Engineer: The target is a DUF4367 domain-containing protein from Oscillatoriaceae.

Target sequence: MLVASCTFLSTSYFVINSQTNRLLAQIVPTNQVISQIKGKTQVPIFLPSKLPFGESQKVYFNSEITDKGYIVSFNYTPDCQGTPCYIGSIQAERGSEFVKPERGITKAFKNVTLAGGNKGVFHNGCGAYCTATLEWKYQGVLYRIALKNGLEKDAIAIANSAIQSGRR

Starting minibinder: MLKIEKLKDKAIVNLKGKEFVVRDKEELKEVAKKLAELGMSLSEFRKFEKEFGVNLEIFKINGKVLVEIGYLYEN

Computed backbone of the complex, before any changes:
Amino acid sequence: MLVASCTFLSTSYFVINSQTNRLLAQIVPTNQVISQIKGKTQVPIFLPSKLPFGESQKVYFNSEITDKGYIVSFNYTPDCQGTPCYIGSIQAERGSEFVKPERGITKAFKNVTLAGGNKGVFHNGCGAYCTATLEWKYQGVLYRIALKNGLEKDAIAIANSAIQSGRR
Amino acid sequence: MLKIEKLKDKAIVNLKGKEFVVRDKEELKEVAKKLAELGMSLSEFRKFEKEFGVNLEIFKINGKVLVEIGYLYEN
């Protein structure tokens, strides 16, 4: 009787503690990702140090240099060649503007406040799936978090992690 | 690099030396499938989506490419 009670209480305790503390637990392998883009782009590099995904979920990172900056994707597989494995991305685009409302989109864009008082613009656009999008600017460069079927809170957490980690 | 030229009644899309013409929504889906078969980088995929106001599901199942397309800004 007492042993069973202790086991039950321990299980409940783990569940409660896990939920309250671990939404930003996935550590980004920042040095590996930085080595793929630093020195190859002229835009300031901002990358999150952590993601709001559980540590038990392995996340893979892929980088690409673009004509306007860079894009880093987060994926469930190391060689993601479609969209079911795609989680999201952070992209930098020199000279780009905030996404604008278009006819046929009924939800307003939200202004949000990011770390350091930075203005963020949030939008959730739906087509074949929904994409939670959060944008901010730094020195004429647009930075964009995109999360496939993601939450506003998670996009904000990623953006804040990137800002608070500082320019790389 | 993916190139897109929008004209009054069509768009011309070029990737890896192959040229496609998009005149309507049916052709847009067929061209999206062909581009996915050729292999788009993430940045090319995003450029396509932005230019046409869509998002794409791209499935690779048993060597076959399937595309689902959704329109973000329908007029």

Analyst: All structures and binding outcomes here are computed, and none is measured.

Engineer: Does R46S+L72A reduce the binder's affinity for the target?

Analyst: Yes, predicted affinity drops sharply, and no reliable bound structure emerges. In the starting design, binder R46 in helix 2 hydrogen-bonds to and rests against target Y86, while loop residue L72 covers target G125 and C126. Both replacements are shorter and probably give up that reach, though their effects can't be separated. The starting design remains the baseline.

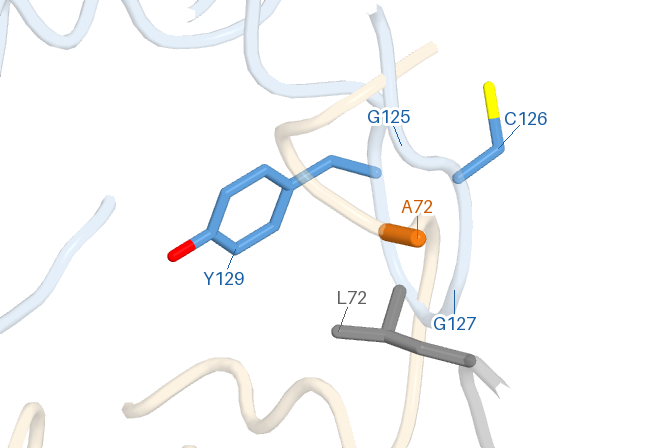
L72A, overlaid on the earlier pose, near target G125, C126, G127 and Y129, with the old side chain gray, the new one orange and target residues blue. Only one of the repeated predictions is pictured each time, with dashes for its possible hydrogen bonds; the description keeps to bonds found in a majority of the models.

Engineer: Is E68K expected to keep, gain or lose binding?

Analyst: It is likely to keep it. Position 68, on binder strand 5, only grazes target A128 with either side chain, which may be why reversing its charge matters so little. Binder N55 stops packing against A128, at no evident cost. The change isn't kept.

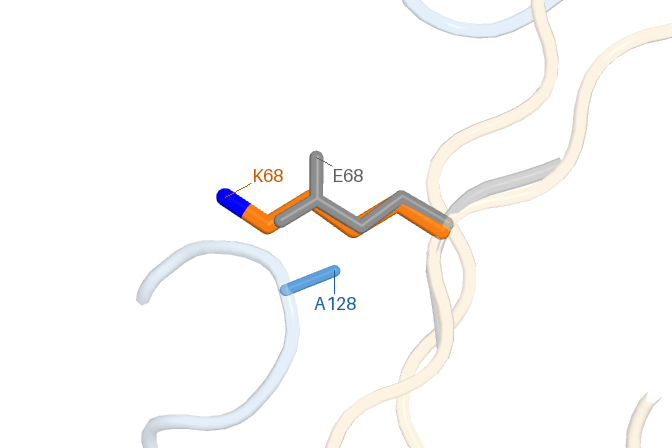
E68K beside target A128.

Engineer: If N55I were made, would binding suffer?

Analyst: No, binding is predicted to improve. N55, on binder strand 4, lies against target G127, A128 and Y129 and hydrogen-bonds to the backbone of the last two. Isoleucine packs against C126, G127 and Y129 and forms a backbone-to-backbone hydrogen bond with A128, although binder L56 loses its backbone bond to Y129. A branched, nonpolar side chain favors strand geometry and plausibly suits this patch better. N55I joins the baseline.

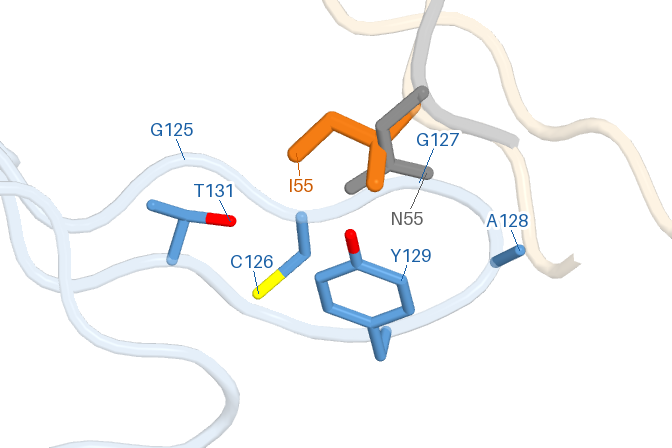
N55I against target G125 through Y129 and T131.

Engineer: Does E57F+E68L+N75R make the association less stable?

Analyst: Yes, far less stable in the prediction, with no dependable pose. Binder E57, on strand 4, hydrogen-bonds to target T83, packs against Y129 and forms a salt bridge with K148. Phenylalanine can supply neither polar interaction. Binder E68 hardly meets the target and the terminal N75 has no lasting contact, so I suspect position 57, but this candidate doesn't isolate it.

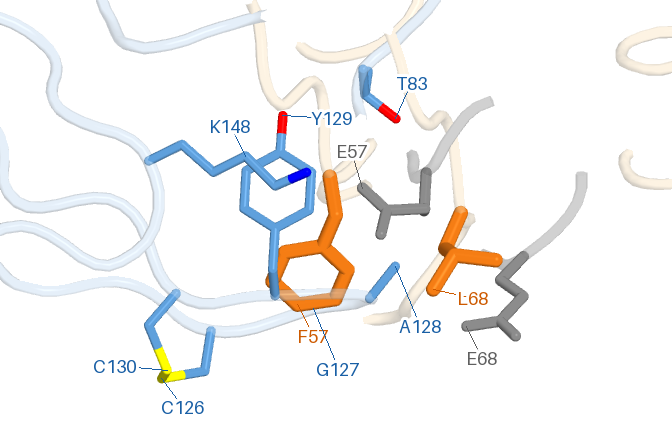
E57F and E68L, overlaid on the earlier pose, near target T83, A128, Y129 and K148.

Engineer: Can L42D+L56T+E57Q out-bind the baseline?

Analyst: No, it is predicted to fall far short, without a convincing complex. Binder L42, in helix 2, sits against target I71 and S73, where aspartate would put a charge beside a hydrophobic side chain. Glutamine at 57 removes the charge that pairs with target K148. Binder L56 only brushes the target, but threonine could alter the binder's own packing. Any of these might contribute.

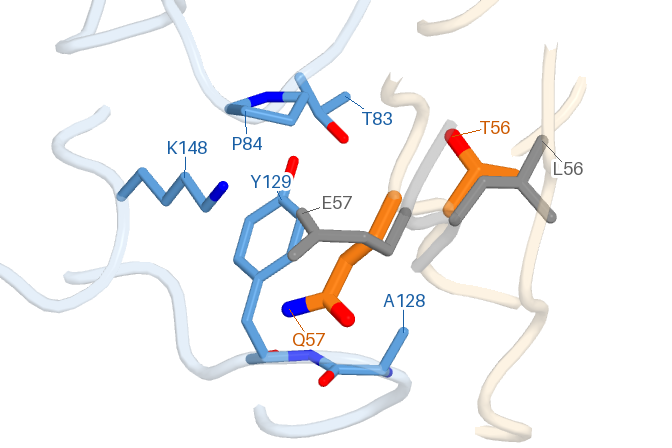
E57Q and L56T, overlaid on the earlier pose, near target T83, P84, A128, Y129 and K148.

Engineer: Does R46H+E68K+Y73W lower affinity?

Analyst: No, predicted affinity rises greatly, and all three changes enter the baseline. The contacts don't explain the gain. Binder position 46 trades arginine's hydrogen bond and packing with target Y86 for light contact with I71, Y86, S89 and Q91. In the binder's loop, Y73 packs against target E102 and I105, whereas tryptophan only skims G104 and I105. Position 68 still grazes A128. E68K was neutral alone earlier, which points toward the other two or the combination.

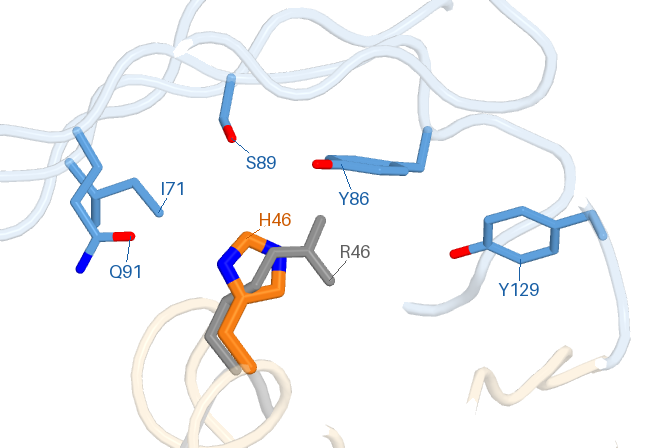
R46H among target I71, Y86, S89, Q91 and Y129.

Engineer: Should S43R+I55T+W73N keep, gain or lose binding?

Analyst: It is likely to lose a great deal, and its placement on the target becomes uncertain. Binder S43, in helix 2, hydrogen-bonds to target E64 through both backbone and side chain. Arginine complements the charge but may be too long for that arrangement. Threonine at 55 offers less nonpolar surface to target C126, G127 and Y129, and asparagine removes the ring at 73. The loss can't be assigned to one change.

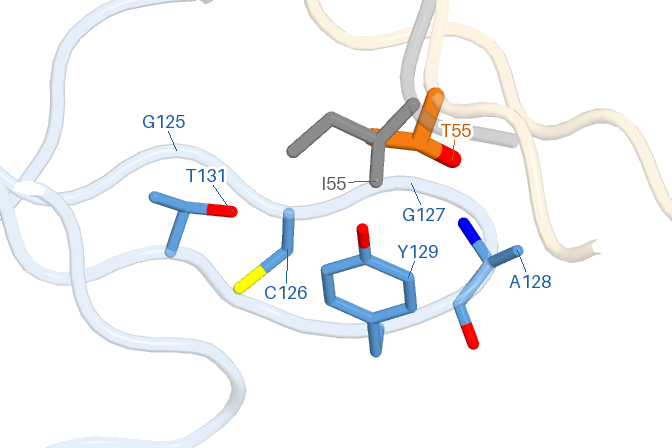
I55T, overlaid on the earlier pose, beside target G125 through Y129 and T131.

Engineer: With E57A+K68E+W73Y, would binding suffer?

Analyst: Yes, predicted binding suffers badly. Alanine at 57 still touches target T83 and Y129, but the hydrogen bond to T83 and the salt bridge to K148 are gone. The restored E68 packs against target A128, and Y73 lightly meets E102 and R103. Binder F45 also loses its packing on T83, and N75 its packing on C126. The missing glutamate is a plausible cause, though undoing two earlier changes may matter too.

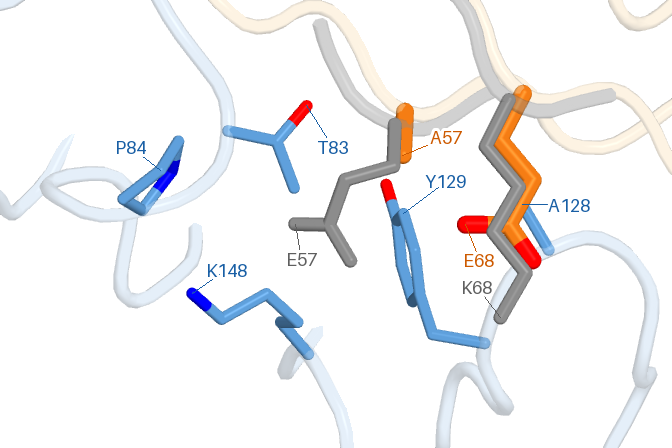
E57A and K68E near target T83, P84, A128, Y129 and K148.

Engineer: Does S41T+F45M destabilize the association?

Analyst: No, the modelled association becomes more stable, and both changes are carried forward. At loop position 41, threonine keeps serine's hydrogen bond to target E64 and adds packing against it, presumably through its extra methyl group. In helix 2, the more flexible methionine rests on target T83 as phenylalanine did. The gain belongs to the pair, and comes even though binder K50 now lies near the like-charged target R144.

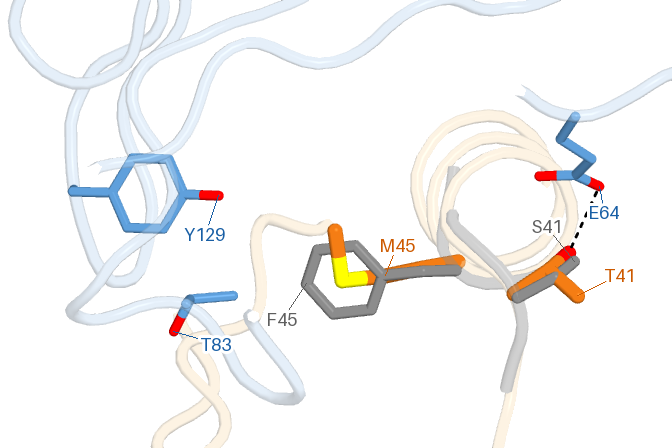
F45M and S41T with target E64, T83 and Y129.

Engineer: Can E57D+G70S out-bind that baseline?

Analyst: No, it is predicted to bind far more weakly, with no trustworthy pose. Aspartate keeps the charge at 57 but is one carbon shorter, so it may struggle to reach target K148 while lying against Y129. Binder G70, on strand 5, just touches target G127 and A128, where a side chain might crowd the loop. Either could be responsible.

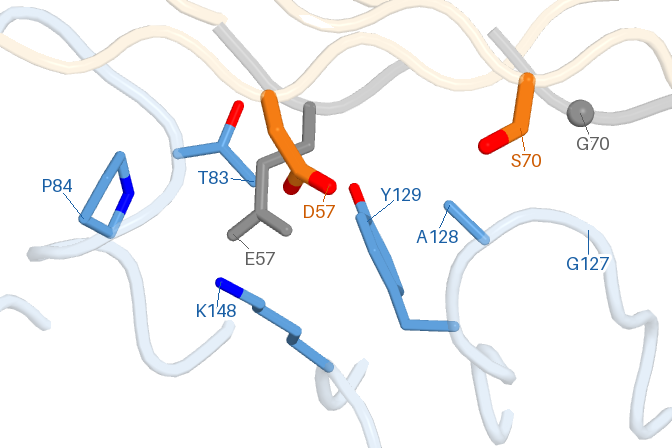
E57D and G70S near target T83, P84, G127, A128, Y129 and K148.

Engineer: Does L42M+G70Y reduce affinity?

Analyst: Yes, computed affinity falls steeply, and the binder finds no clear placement. Binder L42 now packs against target I71 and Y86, and methionine keeps its hydrophobic character with a different shape. Tyrosine at 70 is more drastic, adding a large ring close to target G127 and A128. Crowding there is my guess, but L42M isn't cleared.

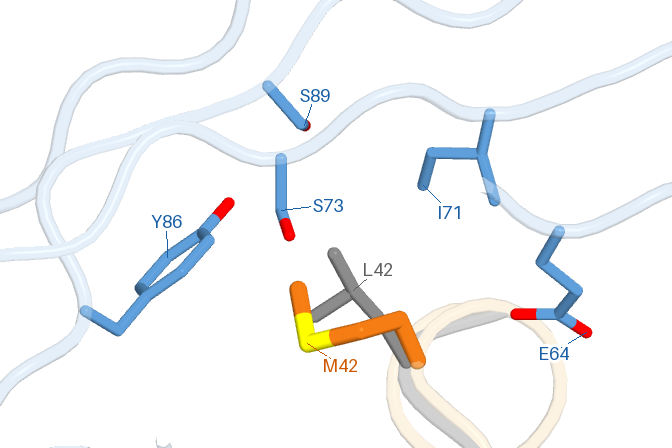
L42M, overlaid on the earlier pose, among target E64, I71, S73, Y86 and S89.

Engineer: What is expected of I55F: binding kept, gained or lost?

Analyst: A large loss is likely, with no credible bound arrangement. Binder I55 fits against target C126, G127 and Y129 while its backbone bonds to A128. A rigid aromatic ring may be too bulky to allow that close approach. Since the smaller asparagine was workable and isoleucine better, shape seems to matter as well as hydrophobicity.

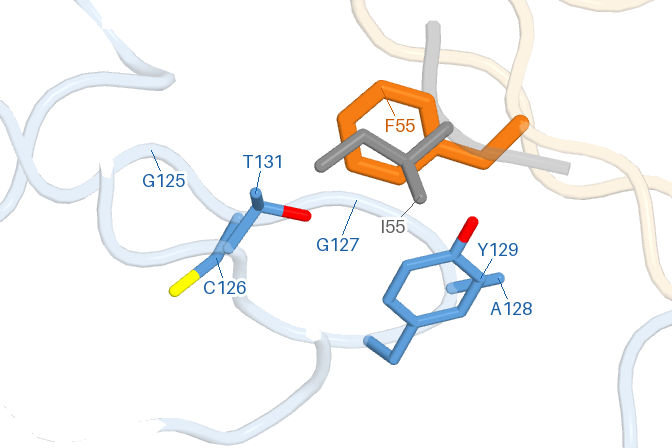
I55F beside target G125 through Y129 and T131.

Engineer: If H46V were made, would binding suffer?

Analyst: Yes, severely in the prediction, which no longer settles on a pose. Binder H46 has only light contacts with target I71, Y86, S89 and Q91, so they hardly account for the size of the loss. Arginine and histidine both reach farther than valine or the serine tried earlier, and that may matter. Valine is also a poor helix former and could disturb helix 2.

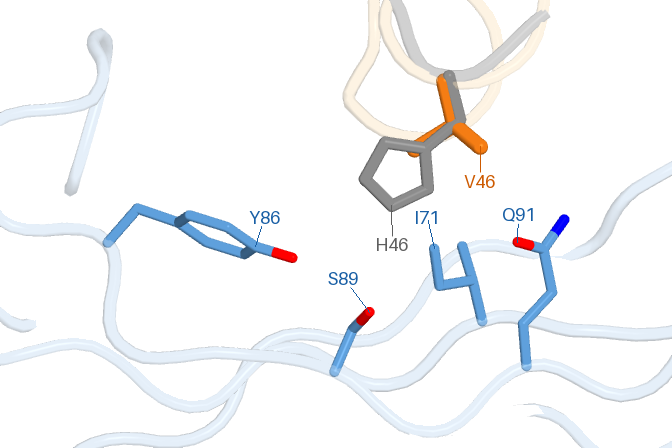
H46V, overlaid on the earlier pose, near target I71, Y86, S89 and Q91.

Engineer: Does E49V+L56H+E57F make the complex less stable?

Analyst: Yes, much less stable as modelled, with the binding mode unresolved. Binder E49, in helix 2, grazes target Y129, and L56 grazes T83, A128 and Y129, so neither has much direct contact to lose. E57F again removes the partner of target K148. That is the clearest chemical cost, although the other changes could affect the binder's fold.

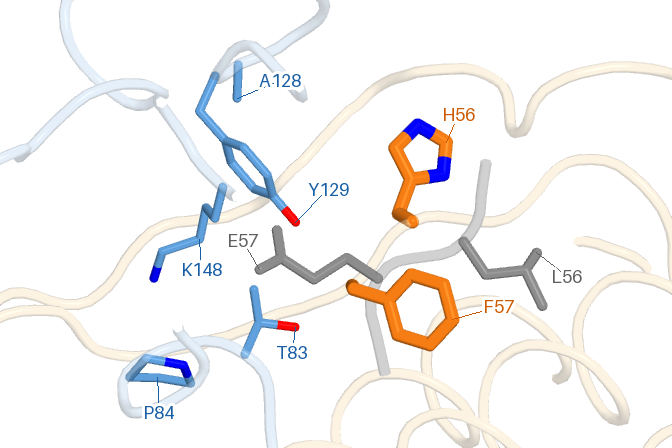
E57F and L56H near target T83, P84, A128, Y129 and K148.

Engineer: Can E57F alone out-bind the baseline?

Analyst: No, its predicted binding is far weaker, again without a reliable pose. Here the change is isolated. A ring might in principle pack against target Y129, but it can't replace the salt bridge to K148. Together with the glutamine, alanine and aspartate candidates, which all carried other changes, this suggests that position 57 needs both glutamate's charge and its length.

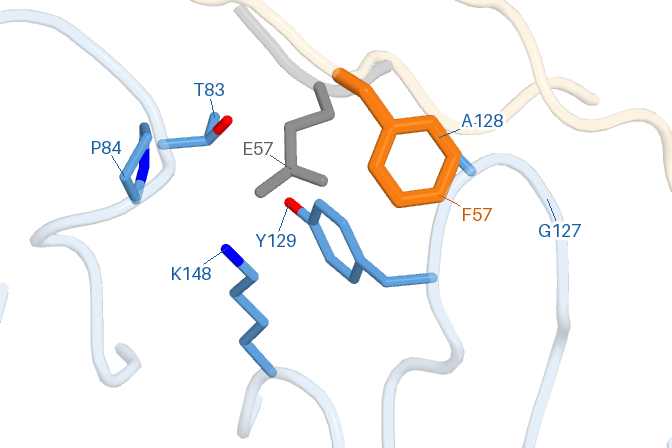
E57F, overlaid on the earlier pose, among target T83, P84, G127, A128, Y129 and K148.

Engineer: Does K60R+G70S weaken affinity?

Analyst: Yes, predicted affinity decreases heavily, and no well-defined complex appears. Binder K60, on strand 4, lies against target Q81, and arginine keeps its charge with a broader tip. Serine again adds a side chain near target G127 and A128. Both G70S candidates fare poorly, which casts suspicion on that change without isolating it.

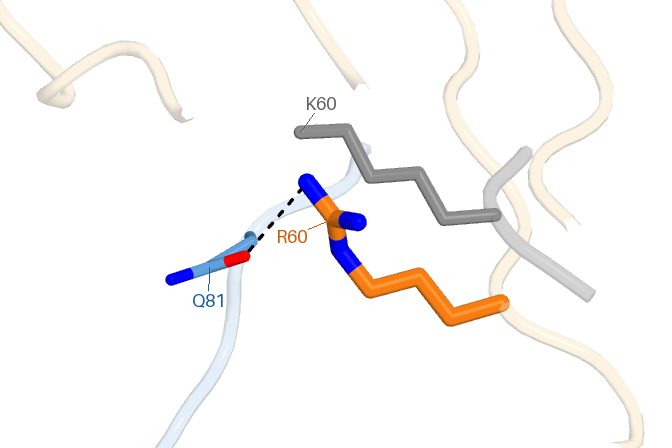
K60R, shown with target Q81.

Engineer: Is G70P likely to keep, gain or lose binding?

Analyst: It is likely to lose much of it, and the pose becomes unreliable. Glycine's faint contact with target G127 and A128 says little about why. Proline lacks a backbone NH and restricts the chain, so it could distort binder strand 5 as well as take up space. Serine, tyrosine and proline here would all fit a need for glycine's small size or flexibility.

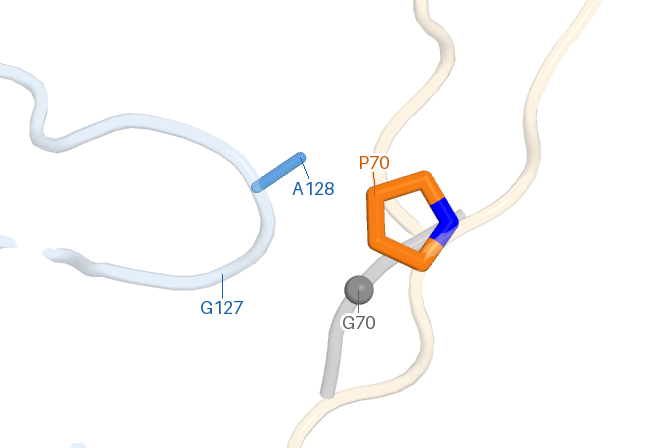
G70P beside target G127 and A128.

Engineer: Would binding suffer with L56F+K60R?

Analyst: Yes, it is predicted to suffer greatly, and the contacts don't show why. Phenylalanine at 56 brushes target T83, A128 and Y129 just as leucine does. Arginine at 60 keeps the packing against target Q81 and even adds a hydrogen bond to its backbone. An added bond evidently doesn't guarantee a better candidate, and the baseline stands.

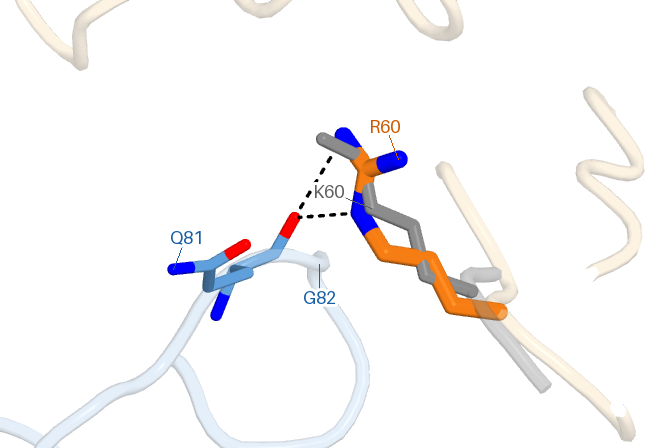
K60R beside target Q81 and G82.

Engineer: Which design comes out best overall?

Analyst: The one carrying S41T+F45M+R46H+N55I+E68K+Y73W. It is predicted to bind far better than the starting design, and its interface is modelled with confidence.

Final sequence: MLKIEKLKDKAIVNLKGKEFVVRDKEELKEVAKKLAELGMTLSEMHKFEKEFGVILEIFKINGKVLVKIGYLWEN

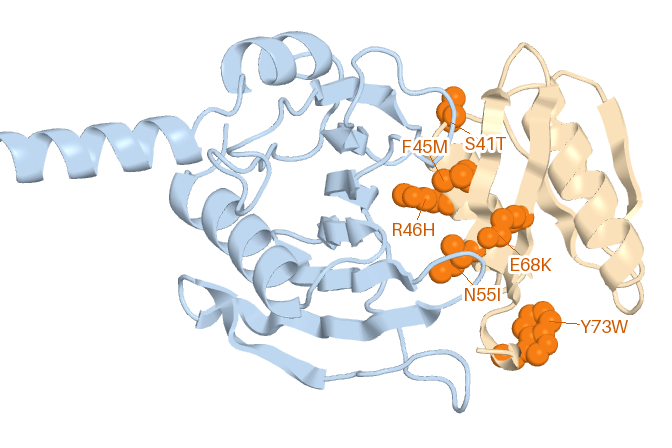
The final complex, with the target pale blue, the binder pale orange and side chains that differ from the start as orange spheres.

Engineer: What does this target want from a binder?

Analyst: On binder strand 4, the predictions favor a compact, branched hydrophobic residue at 55 against target C126, G127 and Y129, and glutamate at 57 to pack on Y129 and pair with K148. Backbone hydrogen bonds from binder I55 to target A128 and from I58 to T83 secure the strand, while binder F59 and K60 rest on target P84 and Q81.

Around helix 2, they favor small hydroxyl side chains at 41 and 43 for target E64, leucine at 42 against I71 and Y86, methionine at 45 on T83, and histidine at 46. Toward the binder's end, L72 covers target I105, G125 and C126, and N75 meets K107 and C126. Most of those preferences, like K68 and W73, rest on combined changes or contacts alone.

The clearest things to avoid, each with a large predicted loss on its own, are phenylalanine at 55 or 57, valine at 46 and proline at 70. More broadly, the predictions favor keeping E57 and G70, and treating lightly touching positions such as 46, 56 and 70 with caution.